The target is the type VI secretion system protein ImpM from Amorphus.

Target sequence: MTAGIYGKLPGAADFCRKHLPNSFVEPWDKWLQECLSQARDALGDKWENAYLSSPLWCFAIDSGVVSEVGWTGVLATSVDASGRYYPLTLACSIDQLLPSQTLAVNLQIPLQDMEKNALALIEGDKTIEEVMAALDKVDRGLSTLDSLGAEPMLFANSYGSELAALLTNPLFAPVSDLRRSGLTTYTPAPRPSNVSVWWHYGWPDRNPEAIRVRGLPTGAMFASFLDGRWKDHGWRN

Starting minibinder sequence: MSDLSAYIDKIIDLLDEDDDIEELMEKFMEIYKEFKESSEGYDPTKLKVFFKGQLMMLVAIAFPDLSLEEIKERVNKKFDEFL

Here is the predicted structure of the unmutated complex.
């Protein structure tokens, strides 16, 4: 099991990378470079404001999408000491064959703790060492609960969770997925199904949002993560 | 529904405190009590299941040396004692 950091921090000139394997970092970086390039093209003169105003996004990613294992974590827009924009990622690997949708509805405490630590790291309120210590606790705790397969996730499947309601009926889906599936509702599968799930619990001027895609979002679709204009960037209700 | 988000924030803040397991669990149960008493429209049984799951997750993260069986036993006992 692995928990680590990848991306840029305002206090550093170079990329920060802790504990994340090449099997995650290489495809992740390629995808993020594509996202930044295409979002910049799509947003034009609105790019910088959208990037700086973006929610921090939680994710749960099925095995086989990025690497052979599943991943959960947070993606925060960030910058280096030279002012070059690149997101910060905090991520934990998931070794069990649980679907990302099932994980997403059960992970609120660890993901919001990771969100809090990602923001603290970017703001300089915590050191890399302090954040890595917090990630180690999350990784070990998730590993303990994950040892029972689906059983721990069932106790956390909440009646009152807004996220569970959003993921059962996703607000948006990629235009290409609508052509193939014809489905208007989303039901969590008992096995991984080559998807990634992305959400936030609310942000200034943005209500909670959750989406599901096959694989990773395209670089153009990432523009909606930044500006919230889902239909403008290849998403449909 | 928006009230739950504020209580989750309080729960997450417990991870920043240097409490032992009994102090952490006691603080959690006070948060649960406050939410339960201030909220309406939730099924009491489903609410209990949700908060048990949150406490199990919190304890597992805060005390990573505990086994799952120990966590279950302590959490179940704490909720069985709760009035």
């Amino acid at each position: 099991m692995t928990a680590g950091i990848y991306g840029k921090l305002p206090g550093a000139a170079d990329f920060c990378r802790k504990h994340l394997p090449n099997s995650f970092v290489e495809p992740w970086d390629k995808w993020l470079q594509e996202c930044l390039s295409q979002a910049r093209d799509a947003l034009g003169d609105k790019w910088e404001n959208a990037y700086l105003s973006s929610p921090l996004w939680c994710f749960a990613i099925d095995s086989g999408v990025v690497s052979e294992v599943g991943w959960t974590g947070v993606l925060a827009t960030s910058v280096d000491a030279s002012g070059r924009y690149y997101p910060l990622t905090l991520a934990c690997s998931i070794d069990q064959l649980l679907p990302s949708q099932t994980l997403a509805v059960n992970l609120q405490i660890p993901l919001q703790d990771m969100e809090k630590n990602a923001l603290a790291l970017i703001e300089g309120d915590k050191t890399i060492e302090e954040v890595m210590a917090a990630l180690d606790k999350v990784d070990r705790g998730l590993s303990t609960l994950d040892s029972l397969g689906a059983e721990p996730m069932l106790f956390a499947n909440s009646y009152g969770s807004e996220l569970a309601a959003l993921l059962t009926n996703p607000l948006f889906a990629p235009v290409s997925d609508l052509r193939r599936s014809g489905l208007t509702t989303y039901t969590p599968a008992p096995r991984p199904s080559n998807v990634s799930v992305w959400w936030h619990y609310g942000w200034p001027d943005r209500n909670p949002e959750a989406i599901r895609v096959r694989g990773l979002p395209t670089g153009a679709m990432f523009a909606s993560f930044l500006d919230g204009r889902w239909k403008d960037h290849g998403w449909r209700n | 529904m928006s009230d739950l988000s504020a209580y989750i924030d309080k729960i997450i803040d417990l991870l920043d405190e240097d409490d032992d397991i009994e102090e952490l669990m006691e603080k959690f149960m006070e948060i649960y009590k406050e939410f339960k008493e201030s909220s309406e429209g939730y099924d009491p049984t489903k609410l209990k299941v949700f908060f048990k799951g949150q406490l199990m997750m919190l304890v597992a993260i805060a005390f990573p040396d505990l086994s799952l069986e120990e966590i279950k036993e302590r959490v179940n006992k704490k909720f069985d004692e709760f009035l």

All structures and outcomes described here are computed, and none is measured by experiment.

The first candidate changes the starting binder, the initial template, from I to Y at position 8, D to E at 13, D to V at 43 and M to K at 57. I8 rests on target Q108, D13 pairs with target K116, D43 grazes target Y159, and M57 lies against target I109, P110, L142 and L145. The candidate's predicted binding falls far below the template's. No reliable pose emerges, but a lysine in so hydrophobic a patch is a plausible liability.

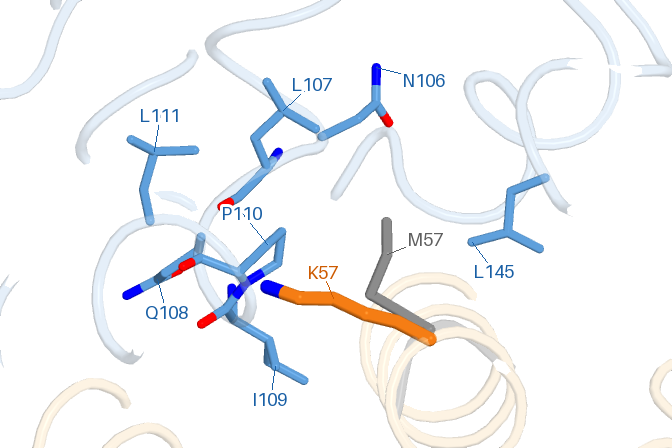
M to K at 57, laid onto the earlier pose near target I109, P110 and L145, with the old side chain gray, the new one orange and target residues blue. Dashes in these pictures mark polar contacts in a single prediction; the text goes by what most predictions agree on, which may be fewer bonds.

Next come L to E at position 15, D to N at 65 and S to N at 67. L15 contacts target D113, D65 forms a salt bridge with target R140, and S67 brushes target T144. The set amounts to a predicted downgrade to binding. The pose is uncertain, though E15 might be repelled by the like charge of target D113.

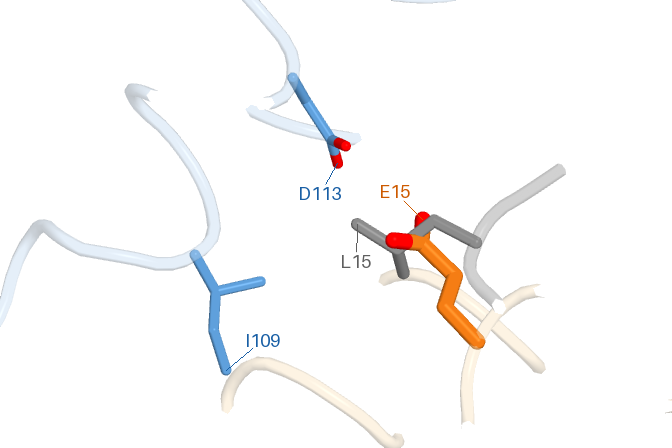
L to E at 15, with target I109 and D113.

Another candidate has G to I at position 41, Y to R at 42, M to L at 57 and A to Y at 60. G41 skims target Y159 and Y42 leans on it, while M57 fills its hydrophobic patch and A60 meets target G141 and L145. The result is a steep decline in predicted binding. The complex cannot be modelled reliably, but tyrosine may be too bulky for the space alanine occupies.

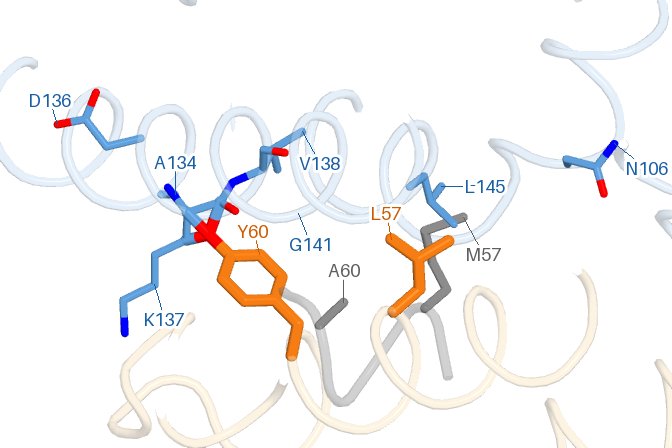
M to L at 57 and A to Y at 60, near target K137, G141 and L145.

Y to V at position 42 and D to V at 43 replace neighbours of target Y159, and V to A at 49 shortens a residue with no lasting contact. Predicted affinity worsens. No dependable pose shows why, although losing the ring beside target Y159 could contribute.

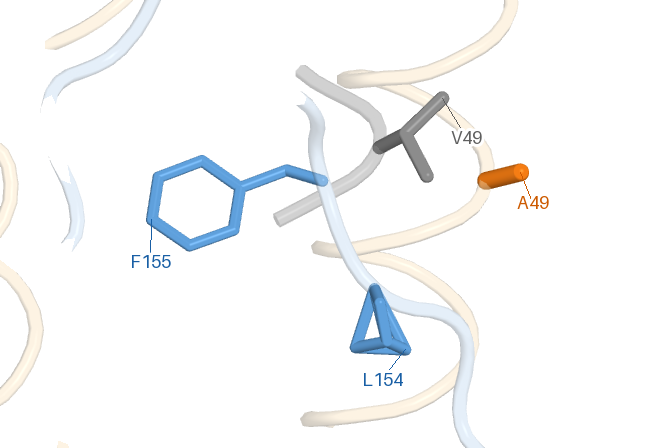
V to A at 49, with target L154 and F155.

The next changes are D to R at position 9, I to M at 61 and D to Q at 65. D9 grazes target Q112, I61 sits against target P110, K137 and V138, and D65 pairs with target R140. In predicted binding this candidate far outperforms the template, and it becomes the new template. R9 hydrogen-bonds to target Q112, M61 contacts target D113, K137 and V138, and Q65 gives up the salt bridge. The pose shifts, and binder Q54 gains a hydrogen bond to the backbone of target N106. The longer reach of arginine and methionine may help, but neither can be credited alone.

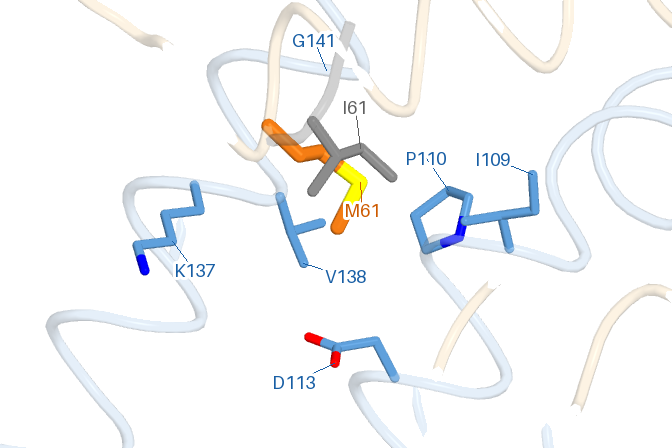
I to M at 61, with target P110, D113, K137 and V138.

This template receives I to Y at position 12, A to Q at 60 and M to I at 61. I12 touches target I109, Q112 and D113, A60 now meets target R140, and M61 spans target D113, K137 and V138. Together they are a severe downgrade to predicted binding. With the pose unresolved, crowding at 12 and 60 and lost reach at 61 are only conjectures.

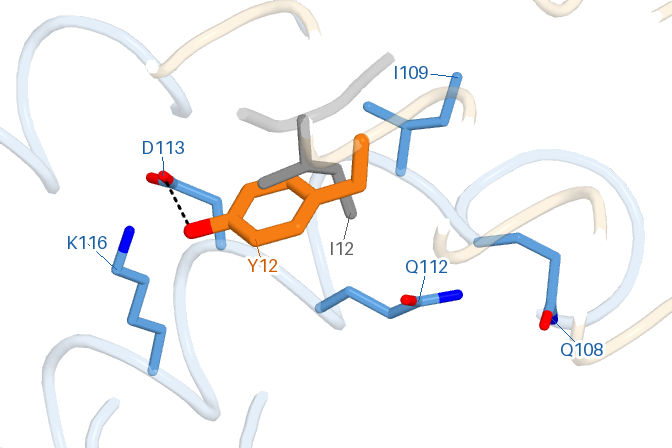
I to Y at 12, with target I109, Q112 and D113.

A further candidate combines R to D at position 9, K to E at 46, M to H at 57 and I to H at 71. R9 bonds to target Q112, K46 rests on target F155, M57 contacts target L107 and P110, and I71 skims target R140. What follows is a large drop in modelled binding. D9 loses the hydrogen bond and H71 has no stable contact. E46 bonds to target S158, and H57 to target T144 and the backbones of N106 and G141, but these bonds may not repay the cost of shielding polar groups from water.

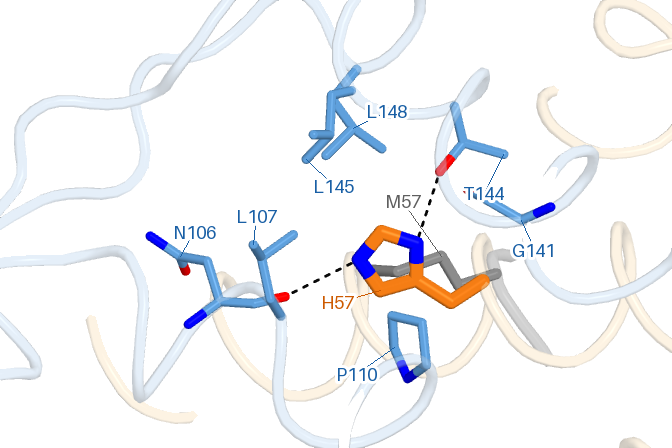
M to H at 57, with target N106, P110, G141 and T144.

Then come I to A at position 8, V to I at 49, Q to S at 54 and L to A at 68. I8 covers target Q108, I109 and Q112, V49 meets target P152, Q54 bonds to target N106, and L68 rests on target T144. Predicted affinity worsens sharply. In a shifted pose, A8 and S54 only brush target I109, I49 grazes target F155, and A68 meets target L148. The shorter side chains probably leave I109 poorly covered, and the bond to N106 is gone.

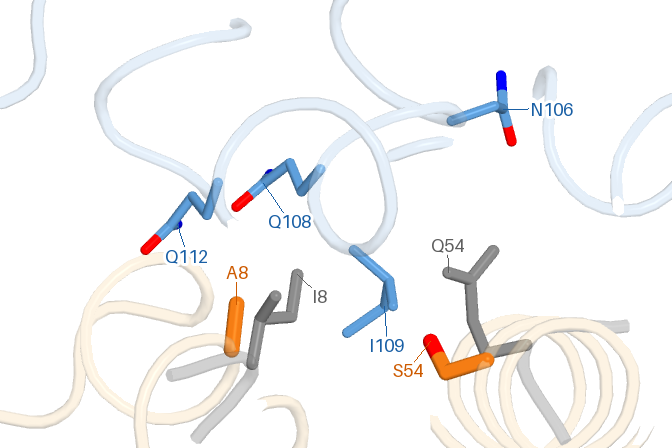
I to A at 8 and Q to S at 54, with target N106, Q108, I109 and Q112.

S to H at position 5, R to Q at 9 and M to L at 61 replace residues touching, respectively, target Y201, target Q112, and target D113, K137 and V138. The candidate is predicted to underperform the template by a wide margin. H5 stays against Y201, but as the pose shifts Q9 makes no bond to Q112 and L61 loses D113. This again suggests that reach matters at 9 and 61.

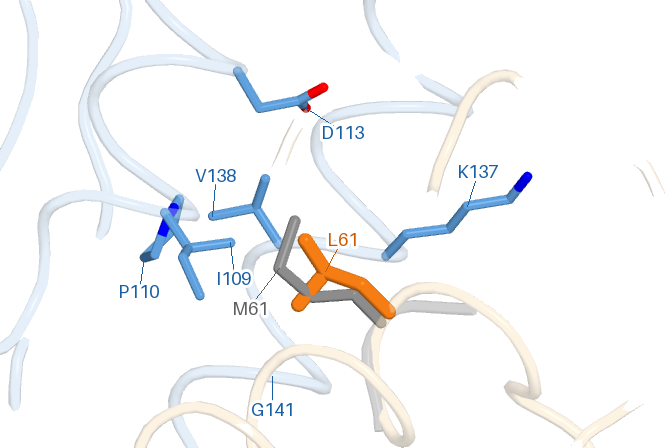
M to L at 61, with target D113, K137 and V138.

The following candidate carries L to N at position 4, S to H at 5, M to N at 61 and L to Q at 66. L4 contacts target S161, S5 meets target Y201, M61 reaches target D113, K137 and V138, and L66 shares a backbone hydrogen bond with target R140. This is a major downgrade to expected binding. No trustworthy pose results, but short, polar asparagine seems a poor substitute for methionine against target V138.

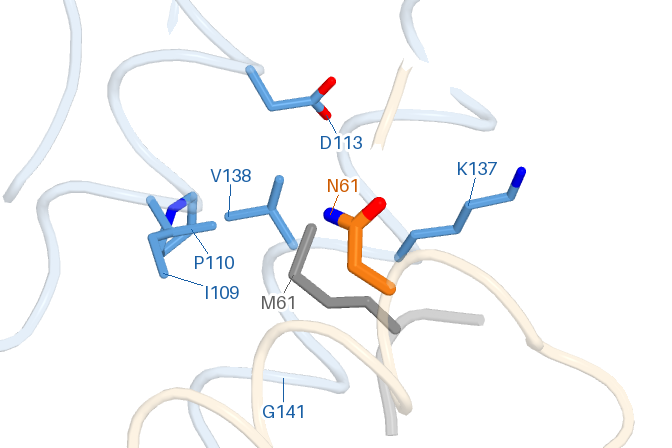
M to N at 61, with target D113, K137 and V138.

L to T at position 4, F to A at 50 and L to A at 66 alter residues that rest on target S161, graze target V105 and N106, and bond to target R140, respectively. They bring a decline in predicted binding. A66 keeps the backbone bond, but T4 and A50 lose touch with the target and the pose shifts. The larger hydrophobic side chains may help seat the binder.

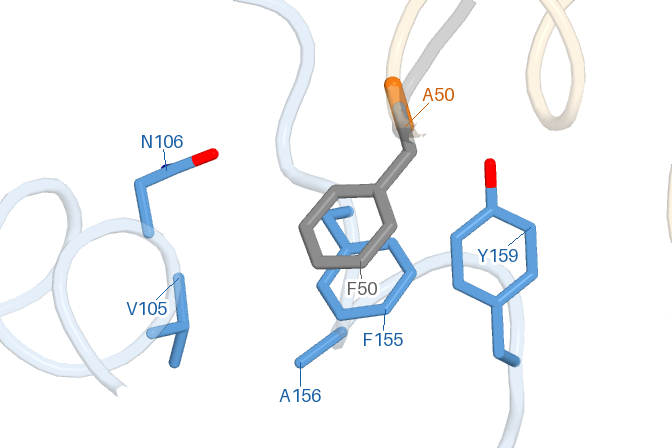
F to A at 50, with target V105, N106 and Y159.

Next are F to Y at position 35, K to A at 46 and M to I at 57. F35 has no lasting target contact, K46 lies on target F155, and M57 touches target L107 and P110. Predicted affinity improves, and all three changes enter the template. Y35 brushes target G160, A46 skims target S158 and Y159, and I57 fits against target P110 and G141. Isoleucine is hydrophobic and less flexible than methionine, which may suit this site, though its effect is not isolated.

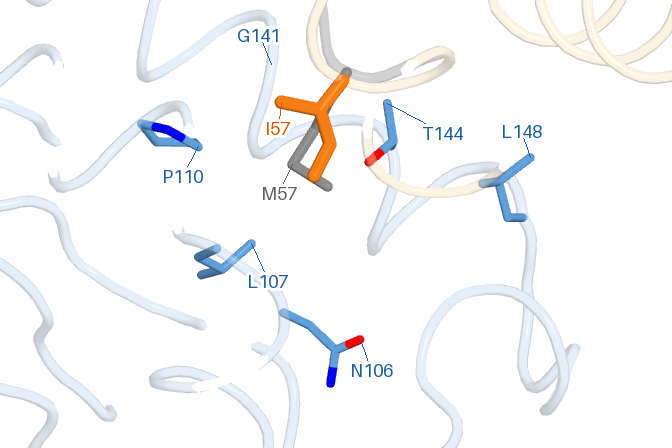
M to I at 57, with target L107, P110 and G141.

The next candidate has I to V at position 8, D to N at 16, V to R at 49 and I to L at 71. I8 covers target Q108, I109 and Q112, D16 pairs with target K116, V49 grazes target A156, and I71 makes no persistent contact. Its computed binding falls short of the template's. R49 skims target G149 and E151, and L71 meets target T144. However, V8 retains only Q108, and the salt bridges from binder positions 13 and 16 to K116 both disappear, which probably outweighs the gains.

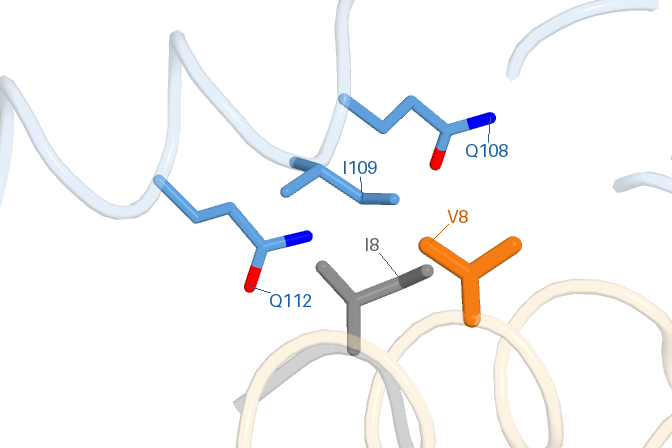
I to V at 8, with target Q108, I109 and Q112.

Another set comprises I to V at position 12, Y to H at 35, L to M at 55 and L to Q at 68. I12 contacts target I109, Q112 and D113, Y35 brushes target G160, L55 has no regular target partner, and L68 rests on target S143 and T144. The set is a predicted upgrade to binding and is carried forward as the template. V12 keeps I109 and D113, Q68 bonds to the backbone of S143, H35 grazes target Y159, and M55 remains unengaged. Backbone hydrogen bonds appear from binder S5 and R9 to target Q112 and from binder M61 to target R140. The smaller valine may let the first helix settle closer.

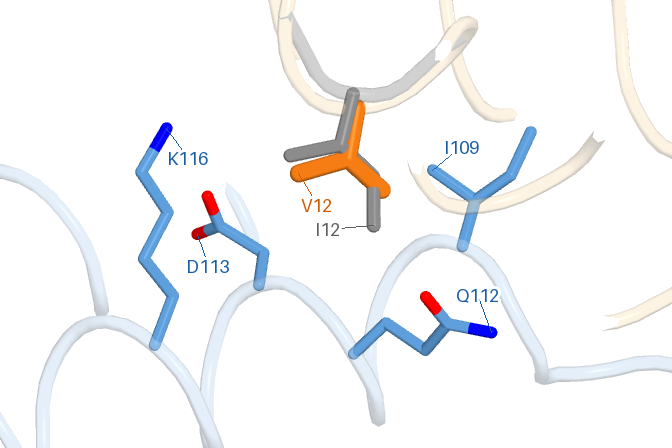
I to V at 12, with target I109, Q112 and D113.

S to I at position 2, A to S at 46 and L to R at 58 follow. S2 skims target E162, A46 now sits against target F155 and Y159, and L58 contacts target I109. The outcome is a large decline in predicted binding. I2 makes only glancing contacts, S46 loses F155, and R58 stays against I109. The backbone bonds to target Q112 and the salt bridge from binder D16 are lost. Polar groups on these nonpolar surfaces are a likely cause.

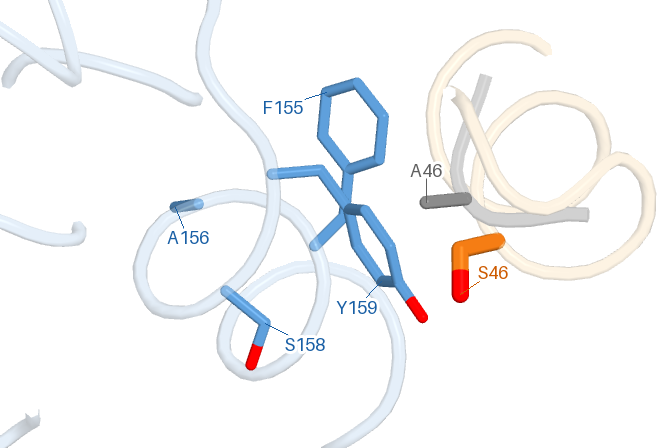
A to S at 46, with target F155 and Y159.

A further candidate has V to D at position 12, Y to D at 42 and I to N at 57. V12 touches target I109 and D113, Y42 leans on target Y159, and I57 meets target P110, G141 and L148. Predicted affinity worsens greatly. D42 stays against Y159, and D12 pairs with target K116 but sits near the like-charged D113. N57 bonds to target T144 and the backbone of G141 while losing L148. As with histidine at 57, hydrogen bonds seem a poor exchange for hydrophobic packing.

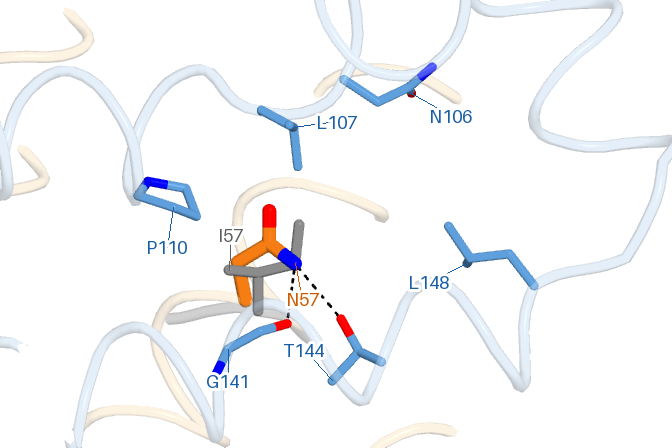
I to N at 57, with target P110, G141, T144 and L148.

Then come L to F at position 15, L to Q at 47 and L to P at 58. L15 grazes target D113 and K137, L47 lies on target Y159, and L58 meets target I109. Modelled binding trails the template's by far. F15 and P58 both contact I109, but Q47 only brushes Y159. Lost packing there and proline's tendency to distort a helix could each contribute.

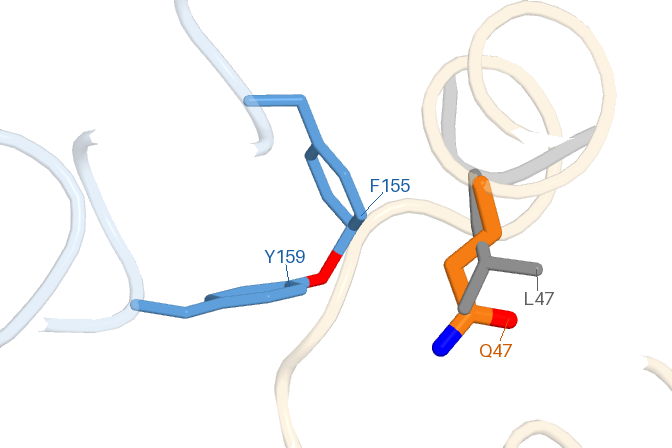
L to Q at 47 near target F155 and Y159, with the old binder laid onto the new pose.

S to V at position 2, L to F at 15, Y to W at 42 and I to M at 57 are also combined. S2 skims target E162, L15 grazes target D113 and K137, Y42 rests on target Y159, and I57 contacts target P110, G141 and L148. They amount to a downgrade to predicted binding. V2 remains peripheral and F15 meets D113, while W42 largely leaves Y159 and M57 trades G141 and L148 for target L107. Isoleucine again appears the better fit at 57.

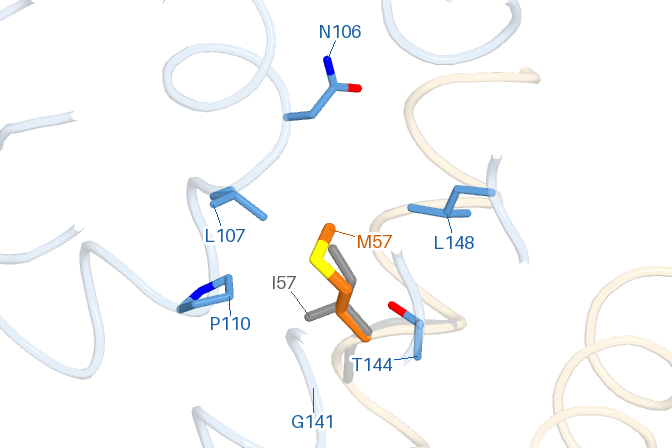
I to M at 57, with target L107, P110, G141 and L148.

The best design overall is the template with R9, V12, H35, A46, M55, I57, M61, Q65 and Q68. It is predicted to bind far better than the starting design, with a confidently modelled interface.

Final sequence: MSDLSAYIRKIVDLLDEDDDIEELMEKFMEIYKEHKESSEGYDPTALKVFFKGQMMILVAMAFPQLSQEEIKERVNKKFDEFL

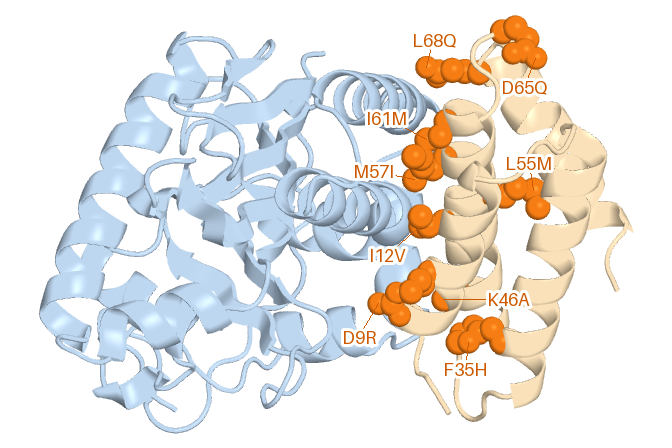
The final complex, with the target pale blue, the binder pale orange and side chains that differ from the start as orange spheres.

Because changes always came in groups, each positional preference is an inference. The predictions favor hydrophobic cover for target I109 and P110, supplied by binder I8, I11, a compact V12, I57 and L58. They also favor long, flexible methionine at 61 against target D113, K137 and V138. Around target F155 and Y159, they favor the binder's aromatic Y42 and F50, small A46 and nonpolar L47.

The favored polar contacts border this packing. Binder S5 and R9 bond to target Q112, acidic D13 and D16 pair with target K116, and Q54 and Q68 bond to the backbones of target N106 and S143. The salt bridge from binder position 65 appears dispensable. The predictions argue against polar or charged residues at binder positions 46, 47, 57 and 58, acids near target D113, bulky residues at 12 and 60, shorter side chains at 8, 9, 54 and 61, and proline within the helix at 58.